The target was a bacterial protein containing a polymerase nucleotidyl transferase domain, and the binder was an antibody Fv.

Target sequence: MPVRSLNSSVLNWPDHHQVIDEFKKWAEKYKQVSNIIKIGYFGSYATSSYGVGSDLDVIIILNESDIPFNRRSTRFDLTSISVPADLVIYTEKEWNMMKNSKFHQYIENNAKWIK

Starting heavy and light chains: VH: QVQLQQSDAELVKPGASVKISCKASGYNFLSSRLHWVKQKPEQGLEWIGYIFPKNGRTKYNEKFKGKATLTADKSSSTAYMQLNSLTSEDSAVYFCKMSKPSYWGQGTTLTVSS VL: DIVMTQSQKFMSTSLGNRVSVTCKASQNVKIRFAWFQQKPGQSPKTLIYSIDVRASGVPDRFTGSGSGTDFTLTINNVQSEDLAEYFCQQYNTPPATFGGGTKLEIK

Predicted structure:
């Protein structure tokens, strides 16, 4: 049961392991999808630095997509996860083109991949 | 296409309350935070807070606690910000926004005039 | 609160030139850093998030760079439609805070 987050961080936060378990359960339906190359999470949940207002940050790498970048997340329903979930989705080509970005380096150093 | 459509400009008297709406379409309203931002001329932008519409969870900039109340209606995909005890310092343009993907509403101008 | 400082309030340039807008954070904001563009009479538009990732639909002549506390937005081959105010933002530590803005004029 969610609790209003007004300023009391302990009482208002789902257990970290619960959120990760919810994510892993959610991801099970996608492990067999061949167009999905990688599924992972990053940010505070991946580095154990979660705090007040932490989102679950999700990254997905696809083989290819005909869907524009800004509409890709609408194909995924993350409502089974008890915290806000931010989803960023790249094709493998796009991800490779970003190799030198700070974001790419951050993901390579910090993300936890479950596929 | 993602759209955030805000309610019309408001002209109100000091001490009143106002409720600004932000209707989302073309996006997963329930799974994303919806943020509110205040912009005053010459004073820039201030983050007010966010709401997570799925369960109504909010987080506020401490400066706006007691001033702003954020709510959402899941069935209409509409978020609301109520501003209480209005003063001239509340006169501003207020934006709703989403971060991923990044979209901003068109803004709602609030004028508090005695 | 983390203070975001844009030391240049105004910048002027010519079409085709390269211009750089800078922003300094009062403490490390990691990768939780963004740039916004606001044209006269319009709402802000996100240009860059996570320091150097362009938002959808943003031309590749806009690039972000920097780390930790020092950040730069570079606009290559400036176009007339780039007349706008540019704001930085950190969203690493609540409350999220914005820089004071830099107005770019095209002469």
């Amino acid at each position: 049961m969610p609790v209003r987050s007004l300023n009391s961080s302990v009482l208002n936060w789902p257990d970290h392991h619960q959120v990760i378990d919810e994510f892993k359960k959610w991801a099970e339906k996608y492990k067999q999808v061949s167009n999905i190359i990688k599924i992972g999470y990053f940010g505070s949940y991946a580095t154990s630095s979660y705090g007040v207002g932490s989102d679950l940050d999700v990254i997905i790498i696809l083989n290819e997509s005909d869907i524009p970048f800004n509409r890709r997340s609408t194909r995924f329903d993350l409502t089974s996860i008890s915290v806000p979930a931010d989803l960023v989705i790249y094709t493998e080509k796009e991800w490779n083109m970003m190799k030198n970005s700070k974001f790419h380096q951050y993901i390579e150093n910090n993300a936890k991949w479950i596929k | 296409q993602v759209q955030l459509q805000q309610s019309d400009a408001e002209l109100v008297k000091p001490g009143a309350s106002v409720k600004i709406s932000c209707k989302a379409s073309g996006y997963n309203f329930l799974s994303s935070r919806l943020h509110w931002v205040k912009q005053k001329p010459e004073q820039g932008l201030e983050w007010i807070g966010y709401i997570f519409p799925k369960n109504g969870r909010t987080k506020y900039n401490e400066k706006f606690k007691g001033k702003a109340t954020l709510t959402a209606d899941k069935s209409s995909s509409t978020a609301y910000m109520q501003l209480n005890s209005l003063t001239s310092e509340d006169s501003a343009v207020y934006f709703c926004k989403m971060s991923k993907p990044s979209y901003w509403g068109q803004g709602t101008t609030l004028t508090v005039s005695s | 609160d983390i203070v975001m400082t844009q030391s240049q309030k105004f910048m002027s340039t010519s079409l085709g030139n390269r211009v750089s807008v800078t922003c300094k954070a009062s403490q490390n904001v990691k990768i939780r850093f963004a740039w916004f563009q606001q044209k006269p009479g319009q709402s802000p538009k996100t240009l860059i998030y996570s320091i150097d990732v362009r938002a959808s639909g943003v031309p590749d002549r806009f690039t972000g760079s920097g780390s930790g506390t020092d950040f730069t937005l570079t606009i290559n081959n400036v176009q007339s439609e780039d007349l706008a105010e540019y704001f930085c933002q950190q969203y690493n530590t609540p409350p999220a805070t914005f820089g004071g803005g830099t107005k770019l004029e095209i002469k």

In the starting model, the heavy chain lay against the target loop around V83 and P84 and the acidic residues D55, D57 and D86, while the light chain covered the helical residues K102, F103 and Y106. Numbering is sequential along each chain rather than following an antibody scheme. All structures and changes in binding described here were computed, not measured. Each design was made from, and compared with, the best so far, termed the baseline.

Mutating heavy R to G at position 57 and T to F at position 58 appeared inconsequential for predicted binding. Heavy G57 gave up a marginal contact with target W13 and P14, while F58 gained packing against N7, S8 and S9. This added surface brought no evident net benefit, and the baseline stood.

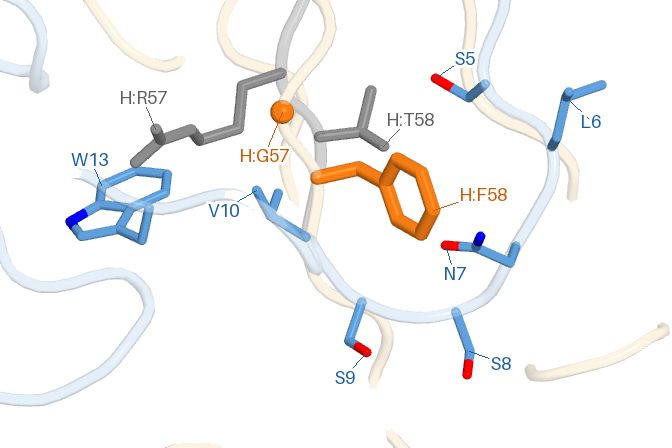
Heavy R to G at 57 and T to F at 58 near target N7, S8, S9 and W13, with old side chains gray, new ones orange and target residues blue. The close-ups each come from a single predicted structure, whose polar contacts are dashed; the text goes by what most predictions agree on, which may be fewer bonds.

Heavy F to Y at position 52, with G to Q at position 56, seemed not to matter for predicted binding. The tyrosine still packed on target V83 and P84 and added a hydrogen bond to the V83 backbone, whereas Q56 made no steady contact. Elsewhere, heavy R33 gained a salt bridge to target D86 and heavy K100 lost its bridge to D57, changes that may have offset each other. Neither mutation was kept.

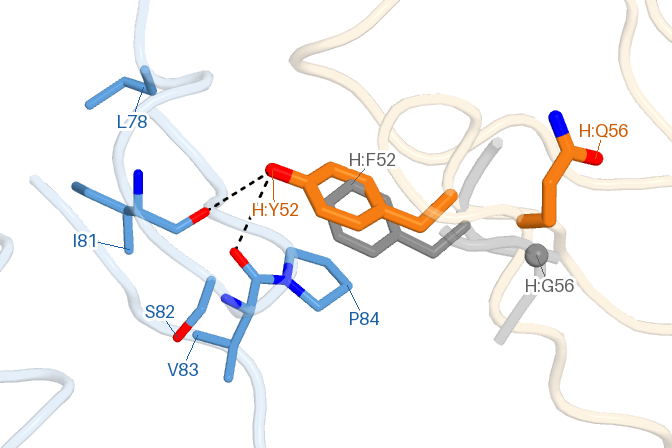
Heavy F to Y at 52 and G to Q at 56 beside target V83 and P84.

Carrying heavy R to L at position 33 and light D to S at position 52, the binder was predicted to bind far worse, and could not be placed reliably on the target. Heavy R33 had formed a salt bridge with target D55, and light D52 had hydrogen-bonded to the K102 backbone. Either change could have been responsible.

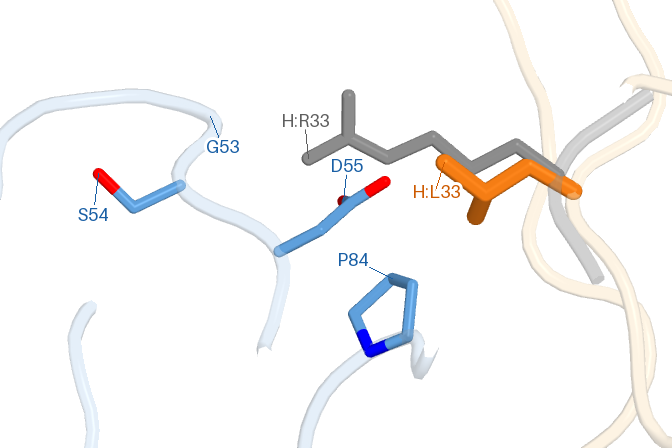
Heavy R to L at 33, overlaid on the baseline pose, near target G53, D55 and P84.

Following heavy R to S at position 33 and K to R at position 100, the binder was expected to bind more tightly. Heavy S33 retained only the packing on target P84, so the bridge to D55 was apparently dispensable. Heavy R100 kept the bridge to D57 and extended its packing from D86 to V88, plausibly because arginine reaches farther and spreads its charge more broadly. Both mutations entered the baseline.

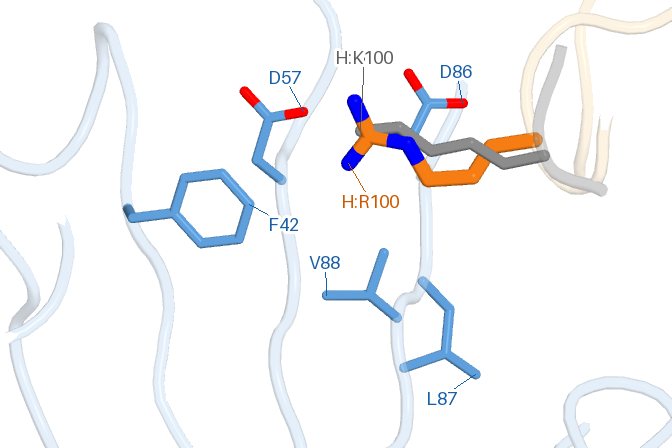
Heavy K to R at 100 among target D57, D86 and V88.

The next design combined heavy R to K at position 57 with light R to A at position 32, and predicted binding was about unchanged. Lysine preserved the hydrogen bond that heavy R57 now made to the target N12 backbone. Light A32 lost a salt bridge to target D57, perhaps cheaply because heavy R100 also paired with that carboxylate. The baseline was retained.

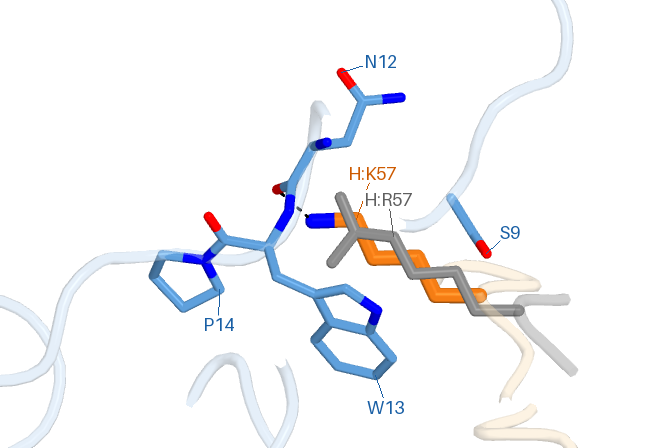
Heavy R to K at 57 beside target S9, N12 and W13.

Heavy L to M at position 30 and F to V at position 52 appeared strongly detrimental to predicted binding, leaving no dependable pose. Heavy L30 had only grazed target T79, whereas F52 had packed against W13, S82, V83 and P84. Removal of the ring was the likelier cause, since valine covers much less surface.

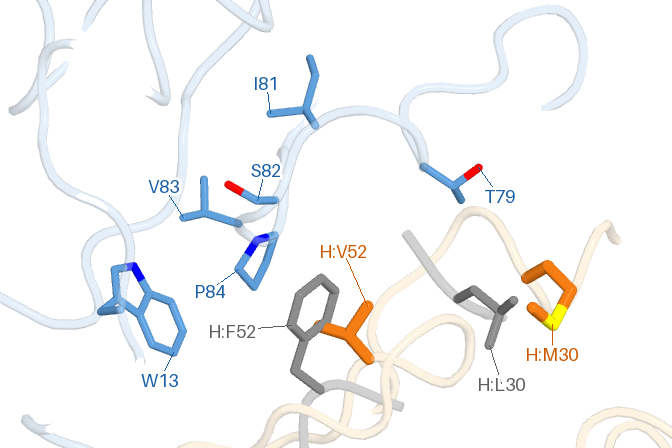
Heavy L to M at 30 and F to V at 52 near target W13, T79, V83 and P84.

Heavy Y to I at position 50, F to Y at position 52 and R to M at position 100 together seemed to hurt predicted binding. Heavy I50, like the tyrosine before it, made little contact, and Y52 stayed on target V83 and P84. Methionine could not form the arginine's salt bridge to D57. As Y52 had been tolerated earlier, the missing charge was a plausible explanation.

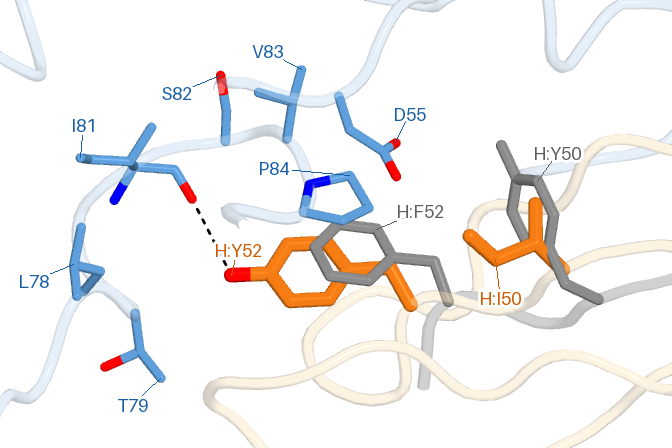
Heavy Y to I at 50 and F to Y at 52 near target D55, I81, V83 and P84.

With heavy F to L at position 52 and light D to G at position 52, the binder was predicted to bind far worse, and its placement became uncertain. The design removed both the ring against target V83 and P84 and the carboxylate beside the K102 backbone, so their contributions could not be separated.

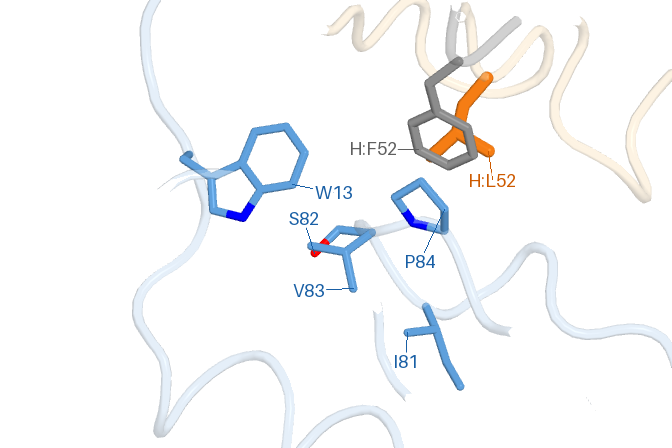
Heavy F to L at 52 beside target W13, V83 and P84.

After light I to W at position 31 and R to N at position 32, much weaker binding was expected, and no credible complex emerged. Light I31 had packed against target K102, F103 and Y106, and R32 had bridged to D57. Because alanine had been tolerated at position 32, crowding of the helix by tryptophan was the more likely cause.

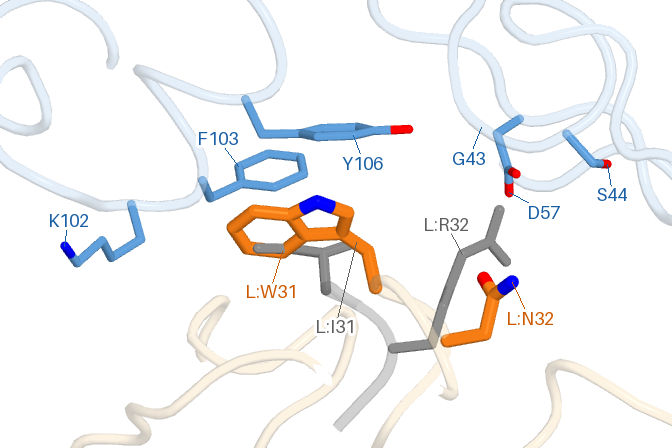
Light I to W at 31 and R to N at 32 near target D57, K102, F103 and Y106.

Another design joined heavy S to W at position 32 and F to Y at position 52 with light D to S at position 52. Predicted binding fell sharply, without a reliable pose. Heavy S32 had lain at the edge of target A85, where tryptophan may not have fitted, and the light-chain aspartate that bonded to K102 was again absent.

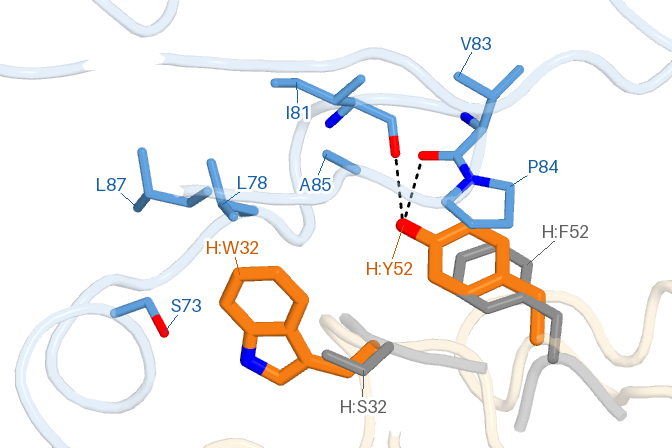
Heavy S to W at 32 and F to Y at 52 near target V83, P84 and A85.

Heavy R to L at position 100 and light D to L at position 52 appeared highly detrimental to predicted binding, and the model settled on no trustworthy arrangement. Leucine could supply neither the salt bridge to target D57 nor a side-chain hydrogen bond to the K102 backbone.

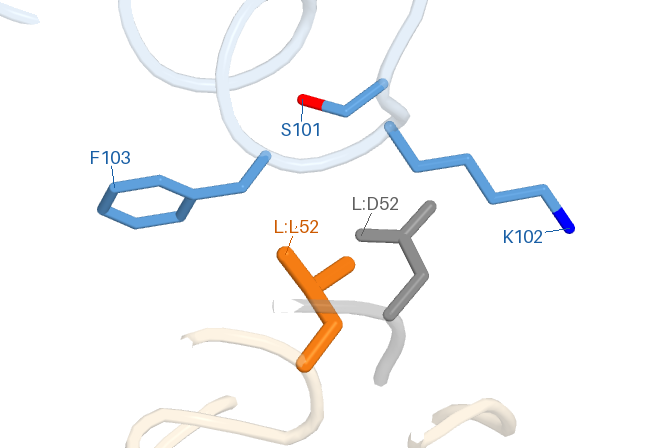
Light D to L at 52 beside target S101, K102 and F103.

Light Y to S at position 49, with N to Y at position 92, seemed to help predicted binding. The framework residue Y49 had only brushed target F69 and Y90, and neither S49 nor either residue at position 92 made steady contact. The contacts therefore did not explain the gain. Both mutations were carried forward.

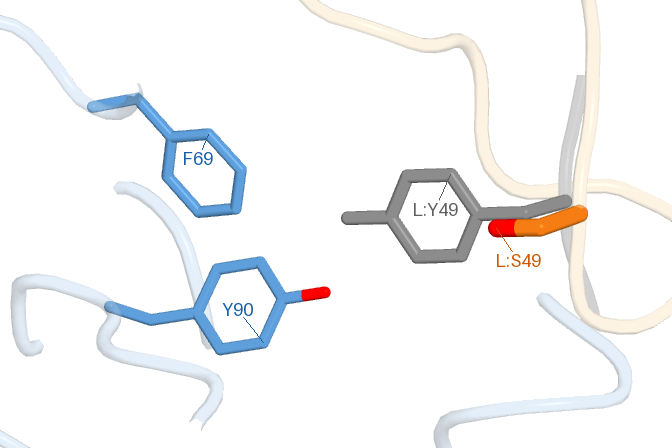
Light Y to S at 49 near target F69 and Y90.

Carrying heavy S to T at position 31, S to K at position 32 and L to M at position 34, the binder was predicted to bind better. Heavy T31 preserved a backbone hydrogen bond with target A85, and M34 stayed out of contact. Where serine had scarcely reached the target, K32 bonded to the A85 backbone and formed a salt bridge with D86, while heavy R100 bridged to D55 and D57. Better charge complementarity may have driven the gain, though no mutation was isolated. This design became the baseline.

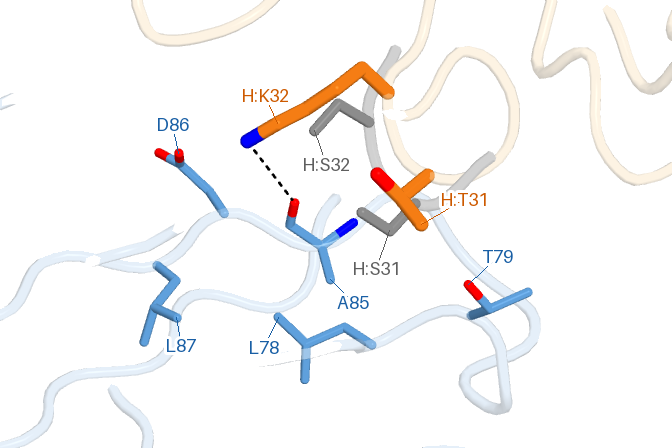
Heavy S to T at 31 and S to K at 32 beside target T79, A85 and D86.

Following heavy N to E at position 28, heavy P to G at position 53 and light I to D at position 51, the binder was expected to bind far less tightly. Heavy E28 lost the asparagine's hydrogen bond to target T79, and light D51 packed on F103 where isoleucine had met K102. The pose shifted, and heavy K32 lost its bonds to A85 and D86. Heavy G53 made no steady contact but may have loosened its loop.

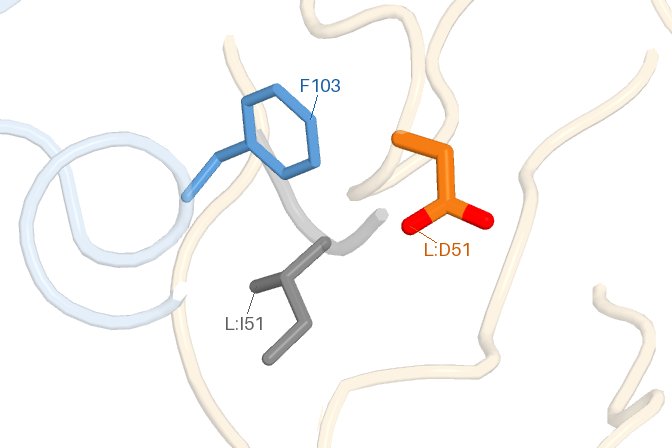
Light I to D at 51 beside target F103, with the old binder overlaid on the new pose.

Heavy N to S at position 55 was then paired with light S to Y at position 49, and predicted binding declined. Heavy position 55 remained peripheral. The restored light Y49 hydrogen-bonded to target Y90, but heavy K32 lost its bridge to D86. The result was consistent with a preference for light S49, without establishing one.

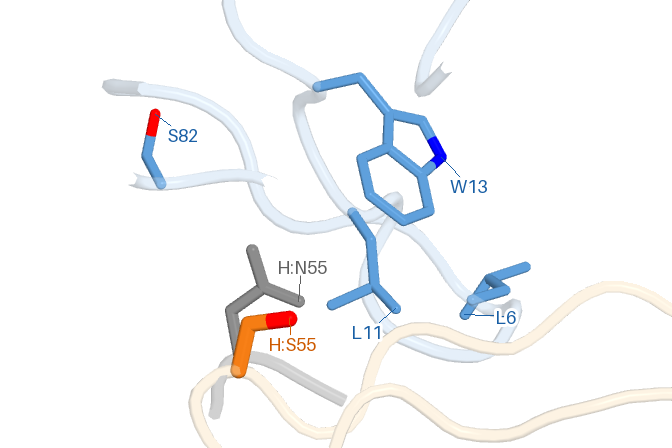
Heavy N to S at 55 near target L11, W13 and S82.

Heavy S to F at position 33 and R to M at position 57 appeared detrimental to predicted binding. Heavy F33 extended its packing from target P84 to W13 and D55, placing a nonpolar ring against a carboxylate. Heavy M57 lost the hydrogen bond to the N12 backbone. Either change might have outweighed the added packing.

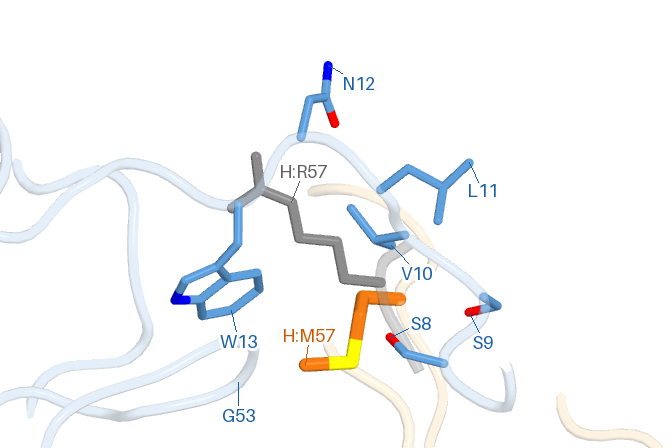
Heavy R to M at 57 near target N12, W13 and G53.

Heavy N to Q at position 28, heavy T to M at position 31 and light S to M at position 50 seemed to hurt predicted binding. Heavy Q28 lost the hydrogen bond to target T79, and M31 exchanged packing on T79 for L78 and L87. Light M50 added contact with F42, but neighbouring I51 lost K102. The longer side chains may have displaced better-fitting contacts.

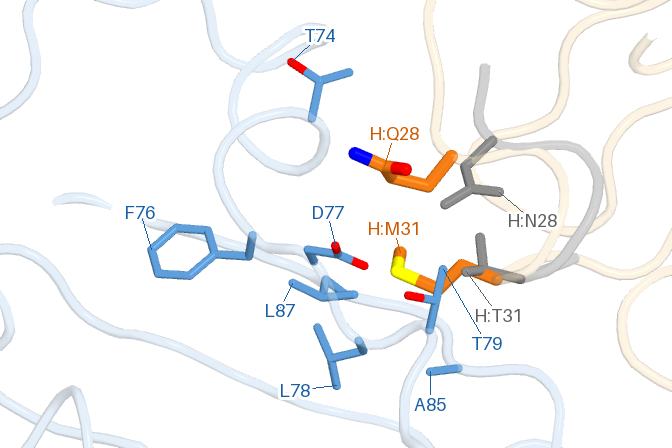
Heavy N to Q at 28 and T to M at 31 near target D77, L78, T79 and L87.

The best design thus carried heavy T31, K32, S33, M34 and R100 with light S49 and Y92. It was predicted to bind far better than the starting design, with moderate confidence in its interface.

Final heavy and light chains: VH: QVQLQQSDAELVKPGASVKISCKASGYNFLTKSMHWVKQKPEQGLEWIGYIFPKNGRTKYNEKFKGKATLTADKSSSTAYMQLNSLTSEDSAVYFCKMSRPSYWGQGTTLTVSS VL: DIVMTQSQKFMSTSLGNRVSVTCKASQNVKIRFAWFQQKPGQSPKTLISSIDVRASGVPDRFTGSGSGTDFTLTINNVQSEDLAEYFCQQYYTPPATFGGGTKLEIK

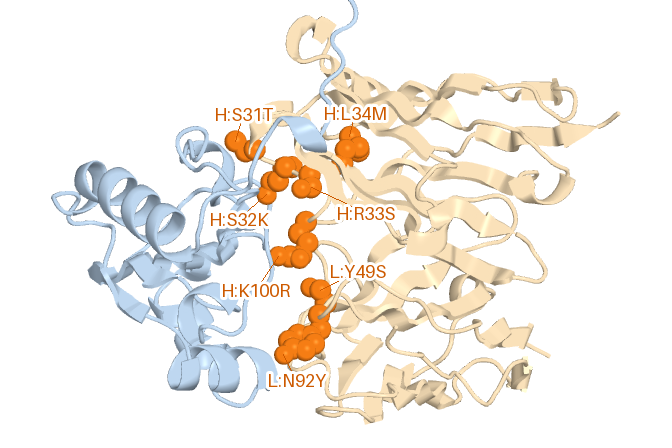
The final complex, with the target pale blue, the binder pale orange and side chains that differ from the start as orange spheres.

Overall, the predictions favored positive side chains at heavy positions 32 and 100, facing target D55, D57 and D86, and an aromatic ring at heavy 52 against V83 and P84. They also favored a small residue at heavy 33, and polar groups at heavy 28, 54 and 57 able to hydrogen-bond to target T79, I81 and N12. On the light chain, the preferred arrangement placed I31 against target F103 and Y106 and D52 against the K102 backbone; every design replacing that aspartate fared far worse, although each also carried other mutations. Since mutations always came in combination, these assignments remained inferences. The predictions disfavored designs with aliphatic residues at heavy 52 or 100, tryptophan at heavy 32 or light 31, or extra nonpolar packing gained at the expense of hydrogen bonds and salt bridges.